Shaping a nanobody against a DUF2835 family protein

An arginine on a short helix of the target, a DUF2835 family protein from Gammaproteobacteria, meets all three binding loops (CDRs) of the starting nanobody. Every structure and outcome here is a computer prediction, and none is a measurement.

Target sequence: MSNPGPAVSSIDVRLSIPAQEYLRLYQSGVANVSAVAVDGRRVQFPSRALRPFVTHQGVVGMFRLYLDEDNRLVNLVRV

Starting nanobody: QVQLVETGGGLVQAGGSLRLSCAASGNISSILDMGWFRQAPGKQRELVAAIVNERYALYADSVKGRFTISRDNTKGSVYLQMNSLKPEDTAVYYCAAGLRGSINSDYDYWGRGTQVTVSS

Structure prediction before any mutation:
Amino acid sequence: MSNPGPAVSSIDVRLSIPAQEYLRLYQSGVANVSAVAVDGRRVQFPSRALRPFVTHQGVVGMFRLYLDEDNRLVNLVRV
Amino acid sequence: QVQLVETGGGLVQAGGSLRLSCAASGNISSILDMGWFRQAPGKQRELVAAIVNERYALYADSVKGRFTISRDNTKGSVYLQMNSLKPEDTAVYYCAAGLRGSINSDYDYWGRGTQVTVSS
């Protein structure tokens, strides 16, 4: 079992990924989502981290990414 | 840990149907999504259908309207009803499971696959 280290920072992103686009990302198996955070930073994270939030409308909402010291995703929650 | 076993593959004539089953055992309460992938010789593995976030079905465009994925909510089993089969559907079909809380790029567990061959 591989886990990231403890979170040391967080960054908020607003996402509006249509369902068809999320399916395309999901099908690739290794695709990252690229987004610009609320504070202007560009972030990339695994698209499969969004699985708990998918609906028939895709992935829509405001999300908080928790990152470790190496900027690896530790957790992702809807806010 | 989770173990996945596929059954139901075989040889079928074009236009025919098959139903694949995937039995999960072990810590099945830890599974968030399950799905079916396939790989034909010389091609990359591709998603066929998945139930994501326990209840949302997603389908590859090539199988929409012909294939139906379903999940038994108490057994951790997933099924793929494949109708109107075409020779292009010939592949090894794999069951896969993604765990709750996993943020990995790959699915966490994979079955060994079952061969589906559609003759013209």

Numbering is sequential along each chain and follows no antibody scheme. The arginine is target Arg51, with Arg48 nearby and Tyr26 on another helix. Each round makes substitutions in the reference, the best binder so far, which is initially the starting nanobody.

1. What does Asp33Gln do in CDR1? Prediction: Computed binding goes down, and the reference stays. Binder Asp33 forms a salt bridge with target Arg51 and a hydrogen bond with target Tyr26. The variant has no reliable pose, but glutamine lacks the charge for that salt bridge, a likely reason for the drop.

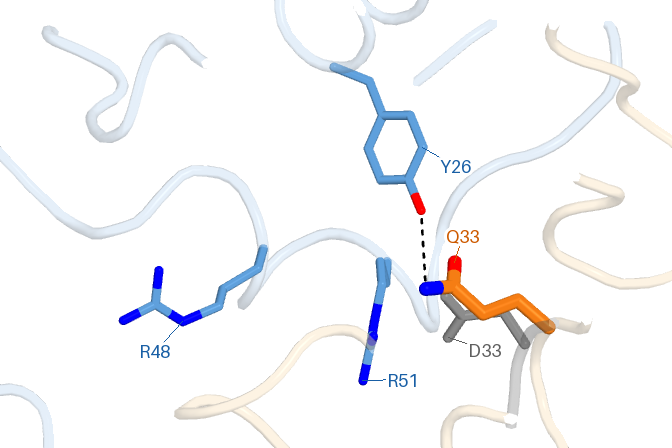
Asp33Gln, with the old side chain in gray, the new one in orange, and target Tyr26, Arg48 and Arg51 in blue. The close-ups each come from a single predicted structure, whose polar contacts are dashed; the text counts only contacts that most of the models share.

2. How do Asn53Gln in CDR2 and Gly98Val in CDR3 fare together? Prediction: The pair ranks worse and is dropped. Binder Asn53 rests against target Arg51 and Pro52 and hydrogen-bonds to the latter's backbone, while binder Gly98 grazes Arg51. Added bulk at either position might crowd the arginine, but no dependable structure shows this, and the effects cannot be separated.

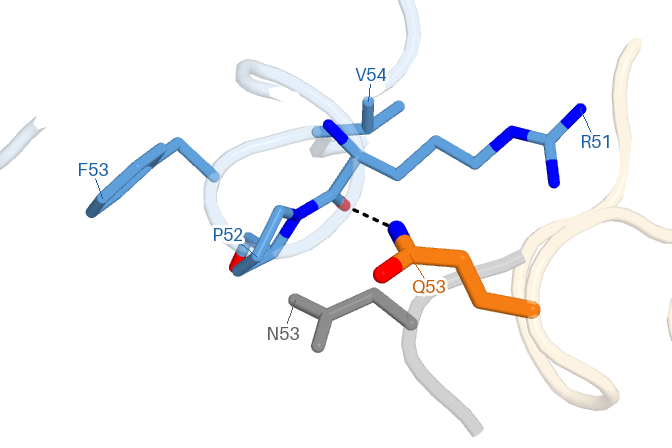
Asn53Gln beside target Arg51, Pro52, Phe53 and Val54.

3. What follows from Asp33Ile? Prediction: The design ranks worse, so Asp33 stays. The variant's placement is uncertain, but a hydrocarbon side chain can supply neither the salt bridge to target Arg51 nor the hydrogen bond to Tyr26. Together with round 1, this suggests that the carboxylate matters.

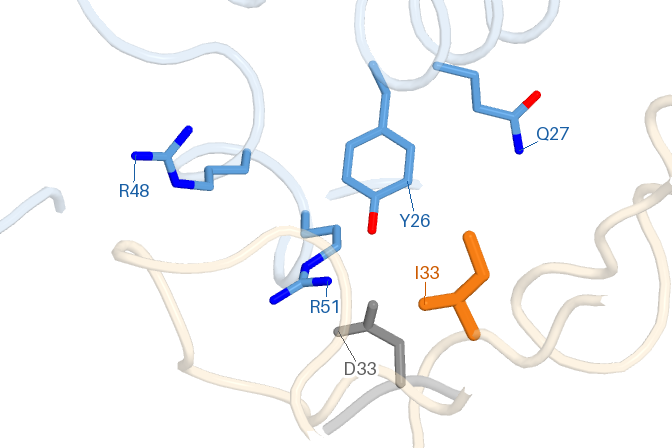
Asp33Ile near target Tyr26, Gln27, Arg48 and Arg51.

4. What is the effect of Ile103Leu in CDR3? Prediction: Computed binding holds about level, and Ile103 is retained. It lies against a hydrophobic patch formed by target Ala49, Leu73 and Val74. Leucine's similar size and character may serve equally well, although its own contacts cannot be assigned with confidence.

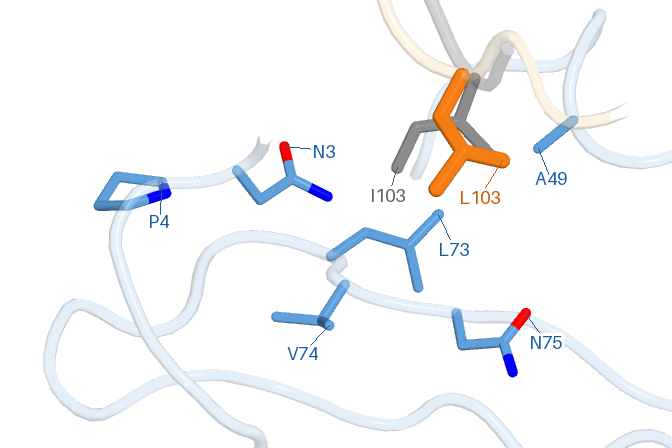
Ile103Leu beside target Ala49, Leu73 and Val74.

5. How does Leu58Ile fare in CDR2? Prediction: It ranks worse and is set aside. Binder Leu58 leans on target Leu23, in the helix that bears Tyr26. Isoleucine branches closer to the backbone and may fit that surface less well, though there is no trustworthy pose to confirm it.

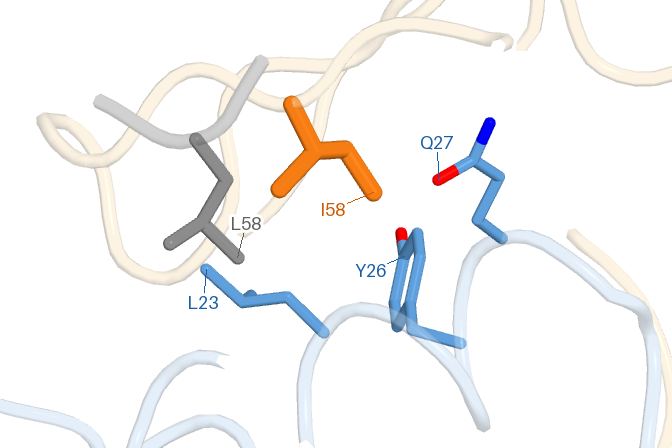
Leu58Ile near target Leu23, Tyr26 and Gln27.

6. What comes of Tyr59Asn in CDR2 with Ser102Asp in CDR3? Prediction: The ranking is essentially unchanged, and neither is kept. Binder position 59 trades a faint contact with target Leu23 for one with Gln27. Position 102 keeps its backbone hydrogen bond to target Arg51, which may explain the tolerance. The new charge forms no salt bridge.

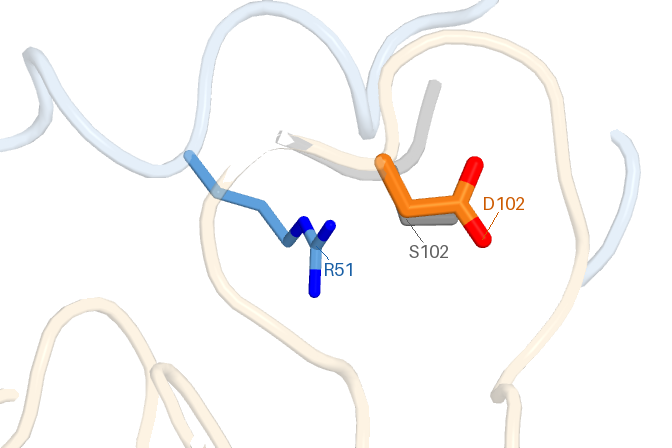
Ser102Asp beside target Arg51.

7. What does Ser105Gly do in CDR3? Prediction: Computed binding goes up, and this design becomes the reference. Both residues make a backbone hydrogen bond to target Arg48. Elsewhere, binder Asp33 gains packing against target Tyr26, while binder Val52 and Ile103 lose theirs against target Arg51 and Ala49, respectively. These contacts offer no clear explanation, but glycine's small size and flexibility may let the loop settle more easily.

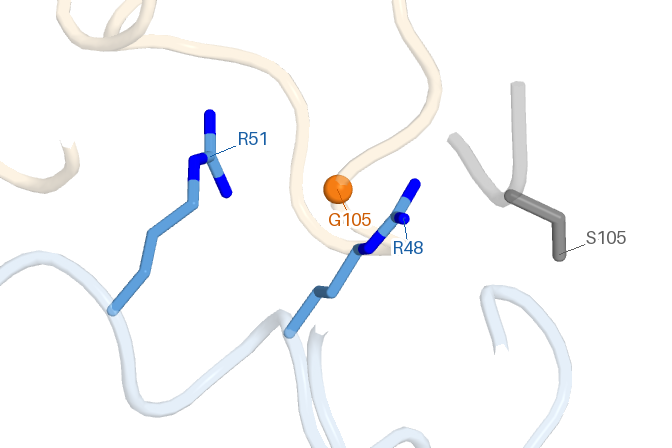
Ser105Gly near target Arg48 and Arg51, with the old binder laid onto the new pose.

8. How do Asn104Met and Gly105Asp fare in CDR3? Prediction: Computed binding goes down sharply, and both are discarded. In the reference, Asn104 only brushes target Pro46 and Arg48, and Gly105 makes the backbone hydrogen bond to Arg48. The variant cannot be placed reliably. Losing glycine may strain the loop, but the methionine could also be responsible.

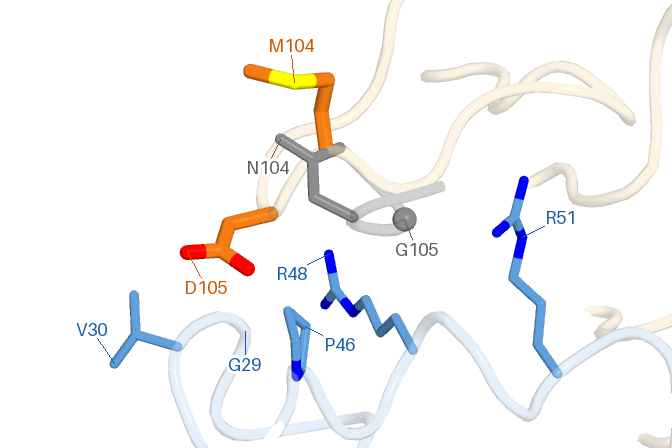
Gly105Asp and Asn104Met near target Val30, Pro46 and Arg48, with the variant laid onto the earlier design's pose.

9. What happens with Val52Leu in CDR2 and Leu99Asn in CDR3? Prediction: The design ranks far worse, leaving the reference in place. Binder Val52 sits against target Tyr26, and binder Leu99 makes a backbone hydrogen bond to target Arg51. Either contact could be disturbed, but the variant's structure is uncertain and this round alone cannot assign blame.

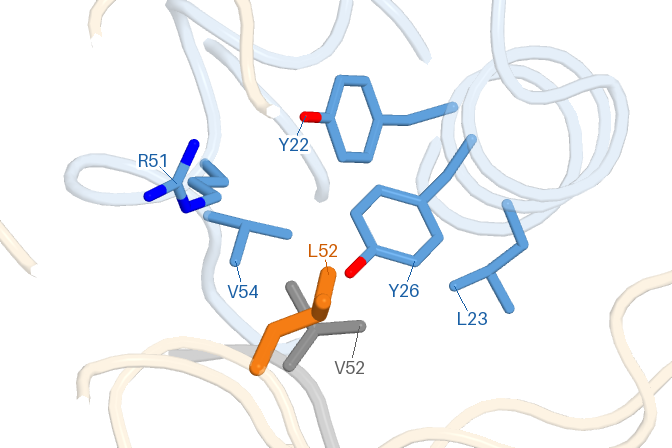
Val52Leu among target Tyr22, Leu23, Tyr26, Arg51 and Val54.

10. What do Asp33Glu in CDR1 and Tyr56Phe in CDR2 do together? Prediction: Computed binding goes down steeply, so neither carries forward. Binder Asp33 links target Tyr26 and Arg51, while binder Tyr56 covers target loop residues Val54 and Thr55. Glutamate keeps the charge but may overreach, and phenylalanine keeps the ring but loses the hydroxyl. No convincing pose emerges, and either change could account for the fall.

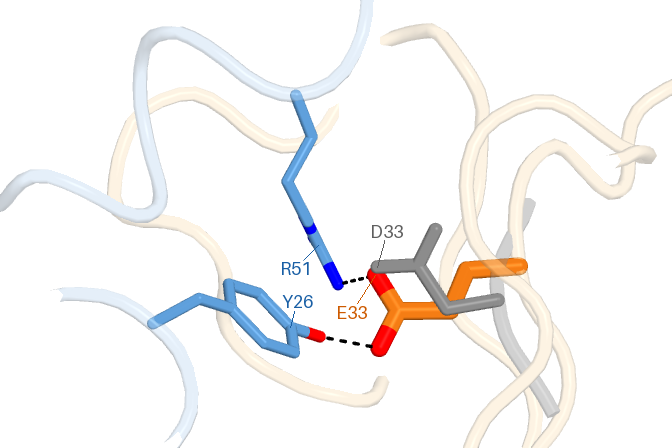
Asp33Glu beside target Tyr26 and Arg51.

11. What does Val52Leu do alone? Prediction: It ranks far worse and is rejected. This substitution is therefore enough for a loss like that in round 9, leaving the effect of Leu99Asn unknown. Valine's place against target Tyr26 may have no room for an extra carbon, although leucine cannot be positioned with confidence.

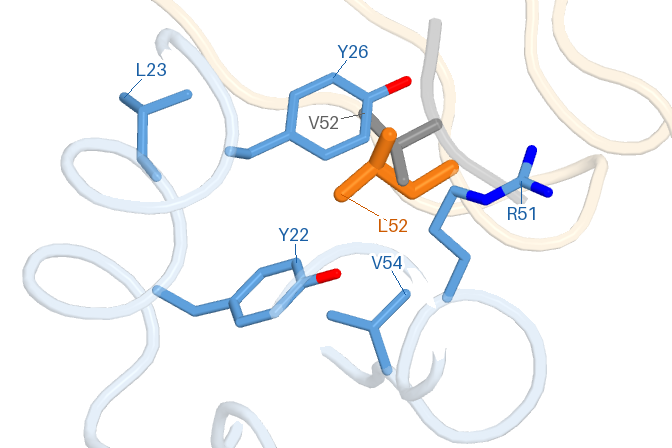
Val52Leu with target Tyr22, Leu23, Tyr26, Arg51 and Val54.

12. How do Leu99Ile and Ser102Thr fare in CDR3? Prediction: The pair ranks far worse, and the reference stands. Both original residues make backbone hydrogen bonds to target Arg51. Both replacements branch next to the backbone, which can restrict its shape and might misalign those bonds. No reliable structure tests this idea, and neither substitution is isolated.

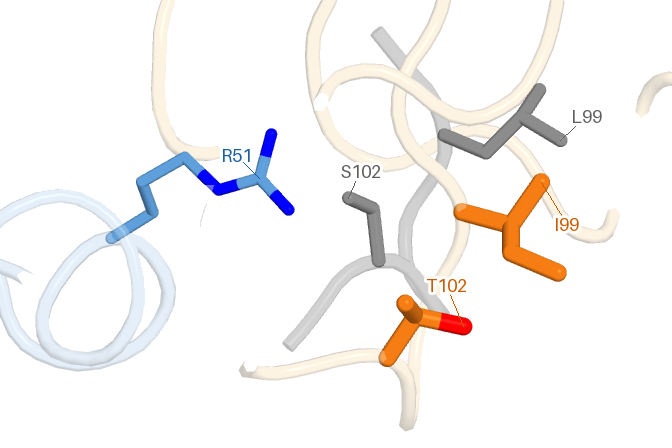
Ser102Thr and Leu99Ile near target Arg51.

13. What follows from Tyr107His in CDR3? Prediction: The design ranks better and takes over as the reference. Binder Tyr107 lies against target Tyr26 and hydrogen-bonds to it, whereas histidine makes no lasting target contact. The nanobody shifts: its Leu47, Ala50 and Val52 gain packing against target Leu23, Tyr26 and Arg51, respectively, while its Leu58 leaves target Gln27. The benefit plausibly comes from this repositioning.

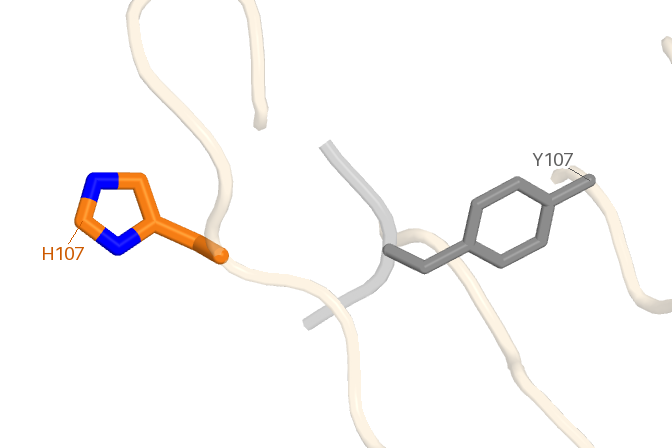
Tyr107His, with the old binder laid onto the new pose and no target residue close enough to be drawn.

14. What comes of Glu54Pro in CDR2 with Asn104Glu in CDR3? Prediction: Computed binding goes up, and both join the reference. Binder position 54 has no persistent target contact before or after. Binder Glu104 settles against target Pro46, which asparagine only skims. Binder Val52 reaches target Tyr22 and binder His107 hydrogen-bonds to target Tyr26, while binder Leu47 leaves target Leu23. Binder Asn53 moves a hydrogen bond from the backbone of target Pro52 to that of Arg51 and loses packing against Val54. Proline may stiffen CDR2 and glutamate may improve packing, but neither can be credited alone.

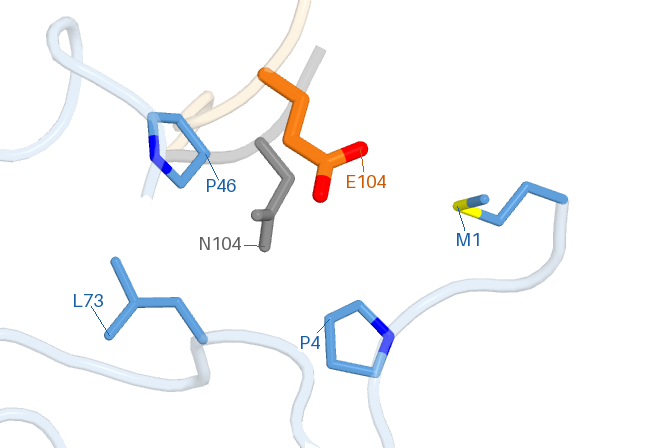
Asn104Glu near target Met1, Pro4, Pro46 and Leu73.

15. What is the effect of Gly105Leu? Prediction: The variant ranks worse, so glycine remains. The backbone hydrogen bond to target Arg48 disappears, and leucine only grazes target Val30 and Arg48. Binder Glu104 loses its packing against target Pro46, as do binder Val52 and Leu58 against target Tyr22. Bulk here seems to unsettle the wider interface, consistent with rounds 7 and 8.

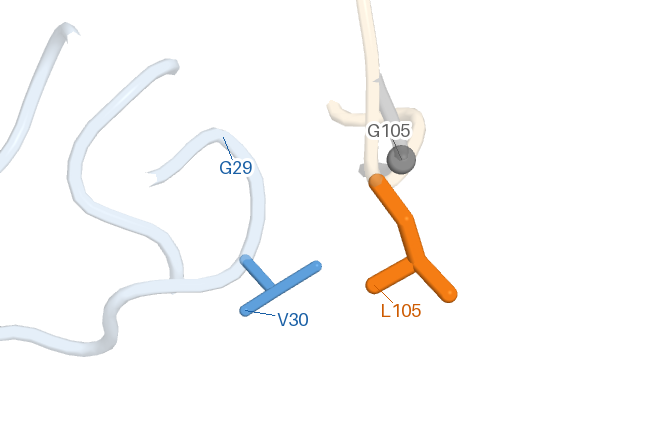
Gly105Leu beside target Gly29 and Val30.

16. How do Leu58Asn in CDR2 and Asp108Gln in CDR3 fare? Prediction: Computed binding goes down a long way, and the pair is dropped. Binder Leu58 nestles against target Tyr22, Leu23 and Tyr26, and binder Asp108 forms a salt bridge with target Arg48. The variant's pose is unresolved, so the cause may be lost hydrophobic packing, lost charge or both.

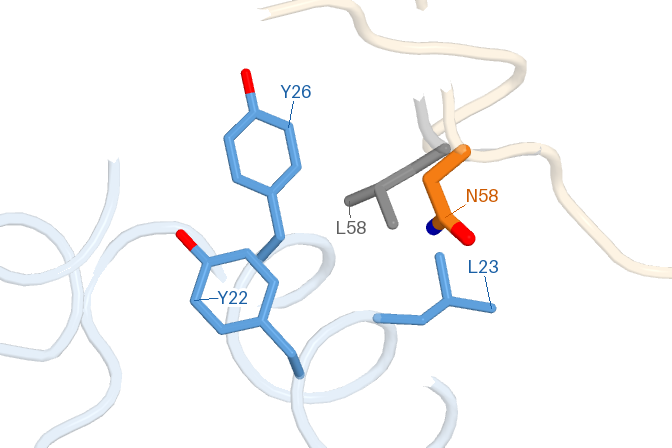
Leu58Asn near target Tyr22, Leu23 and Tyr26, with the variant laid onto the earlier design's pose.

The best design overall comes from round 14 and carries Glu54Pro, Asn104Glu, Ser105Gly and Tyr107His. It ranks far better than the start, and its interface is predicted with moderate confidence.

Final nanobody: QVQLVETGGGLVQAGGSLRLSCAASGNISSILDMGWFRQAPGKQRELVAAIVNPRYALYADSVKGRFTISRDNTKGSVYLQMNSLKPEDTAVYYCAAGLRGSIEGDHDYWGRGTQVTVSS

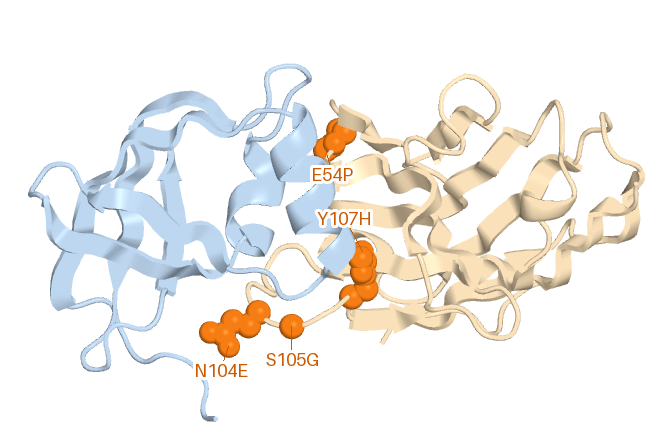
The whole final complex, with the target in pale blue, the binder in pale orange and side chains that differ from the start as orange spheres.

The predictions favor a binder that engages both target arginines. Aspartate at binder position 33 pairs with Arg51 while hydrogen-bonding to Tyr26, and aspartate at 108 pairs with Arg48. CDR3 adds backbone hydrogen bonds at 99, 102 and 105, with glycine preferred at 105. Histidine is favored over tyrosine at 107, and Pro54 and Glu104 are favored as a pair.

They also favor closely fitted hydrophobic side chains: binder Val52 and Leu58 against the target's Tyr26 helix, and isoleucine or leucine at 103, the position facing target Leu73. Binder Asn53 and Tyr56 line the target stretch from Arg51 to His56, though neither is tested alone. The changes to avoid are removing the charge at 33, enlarging 52 to leucine, placing isoleucine at 58 and adding bulk at 105. On the weaker evidence of paired substitutions, the predictions also discourage lengthening 33 or 53, neutralizing 108, and branching next to the backbone at 99 and 102.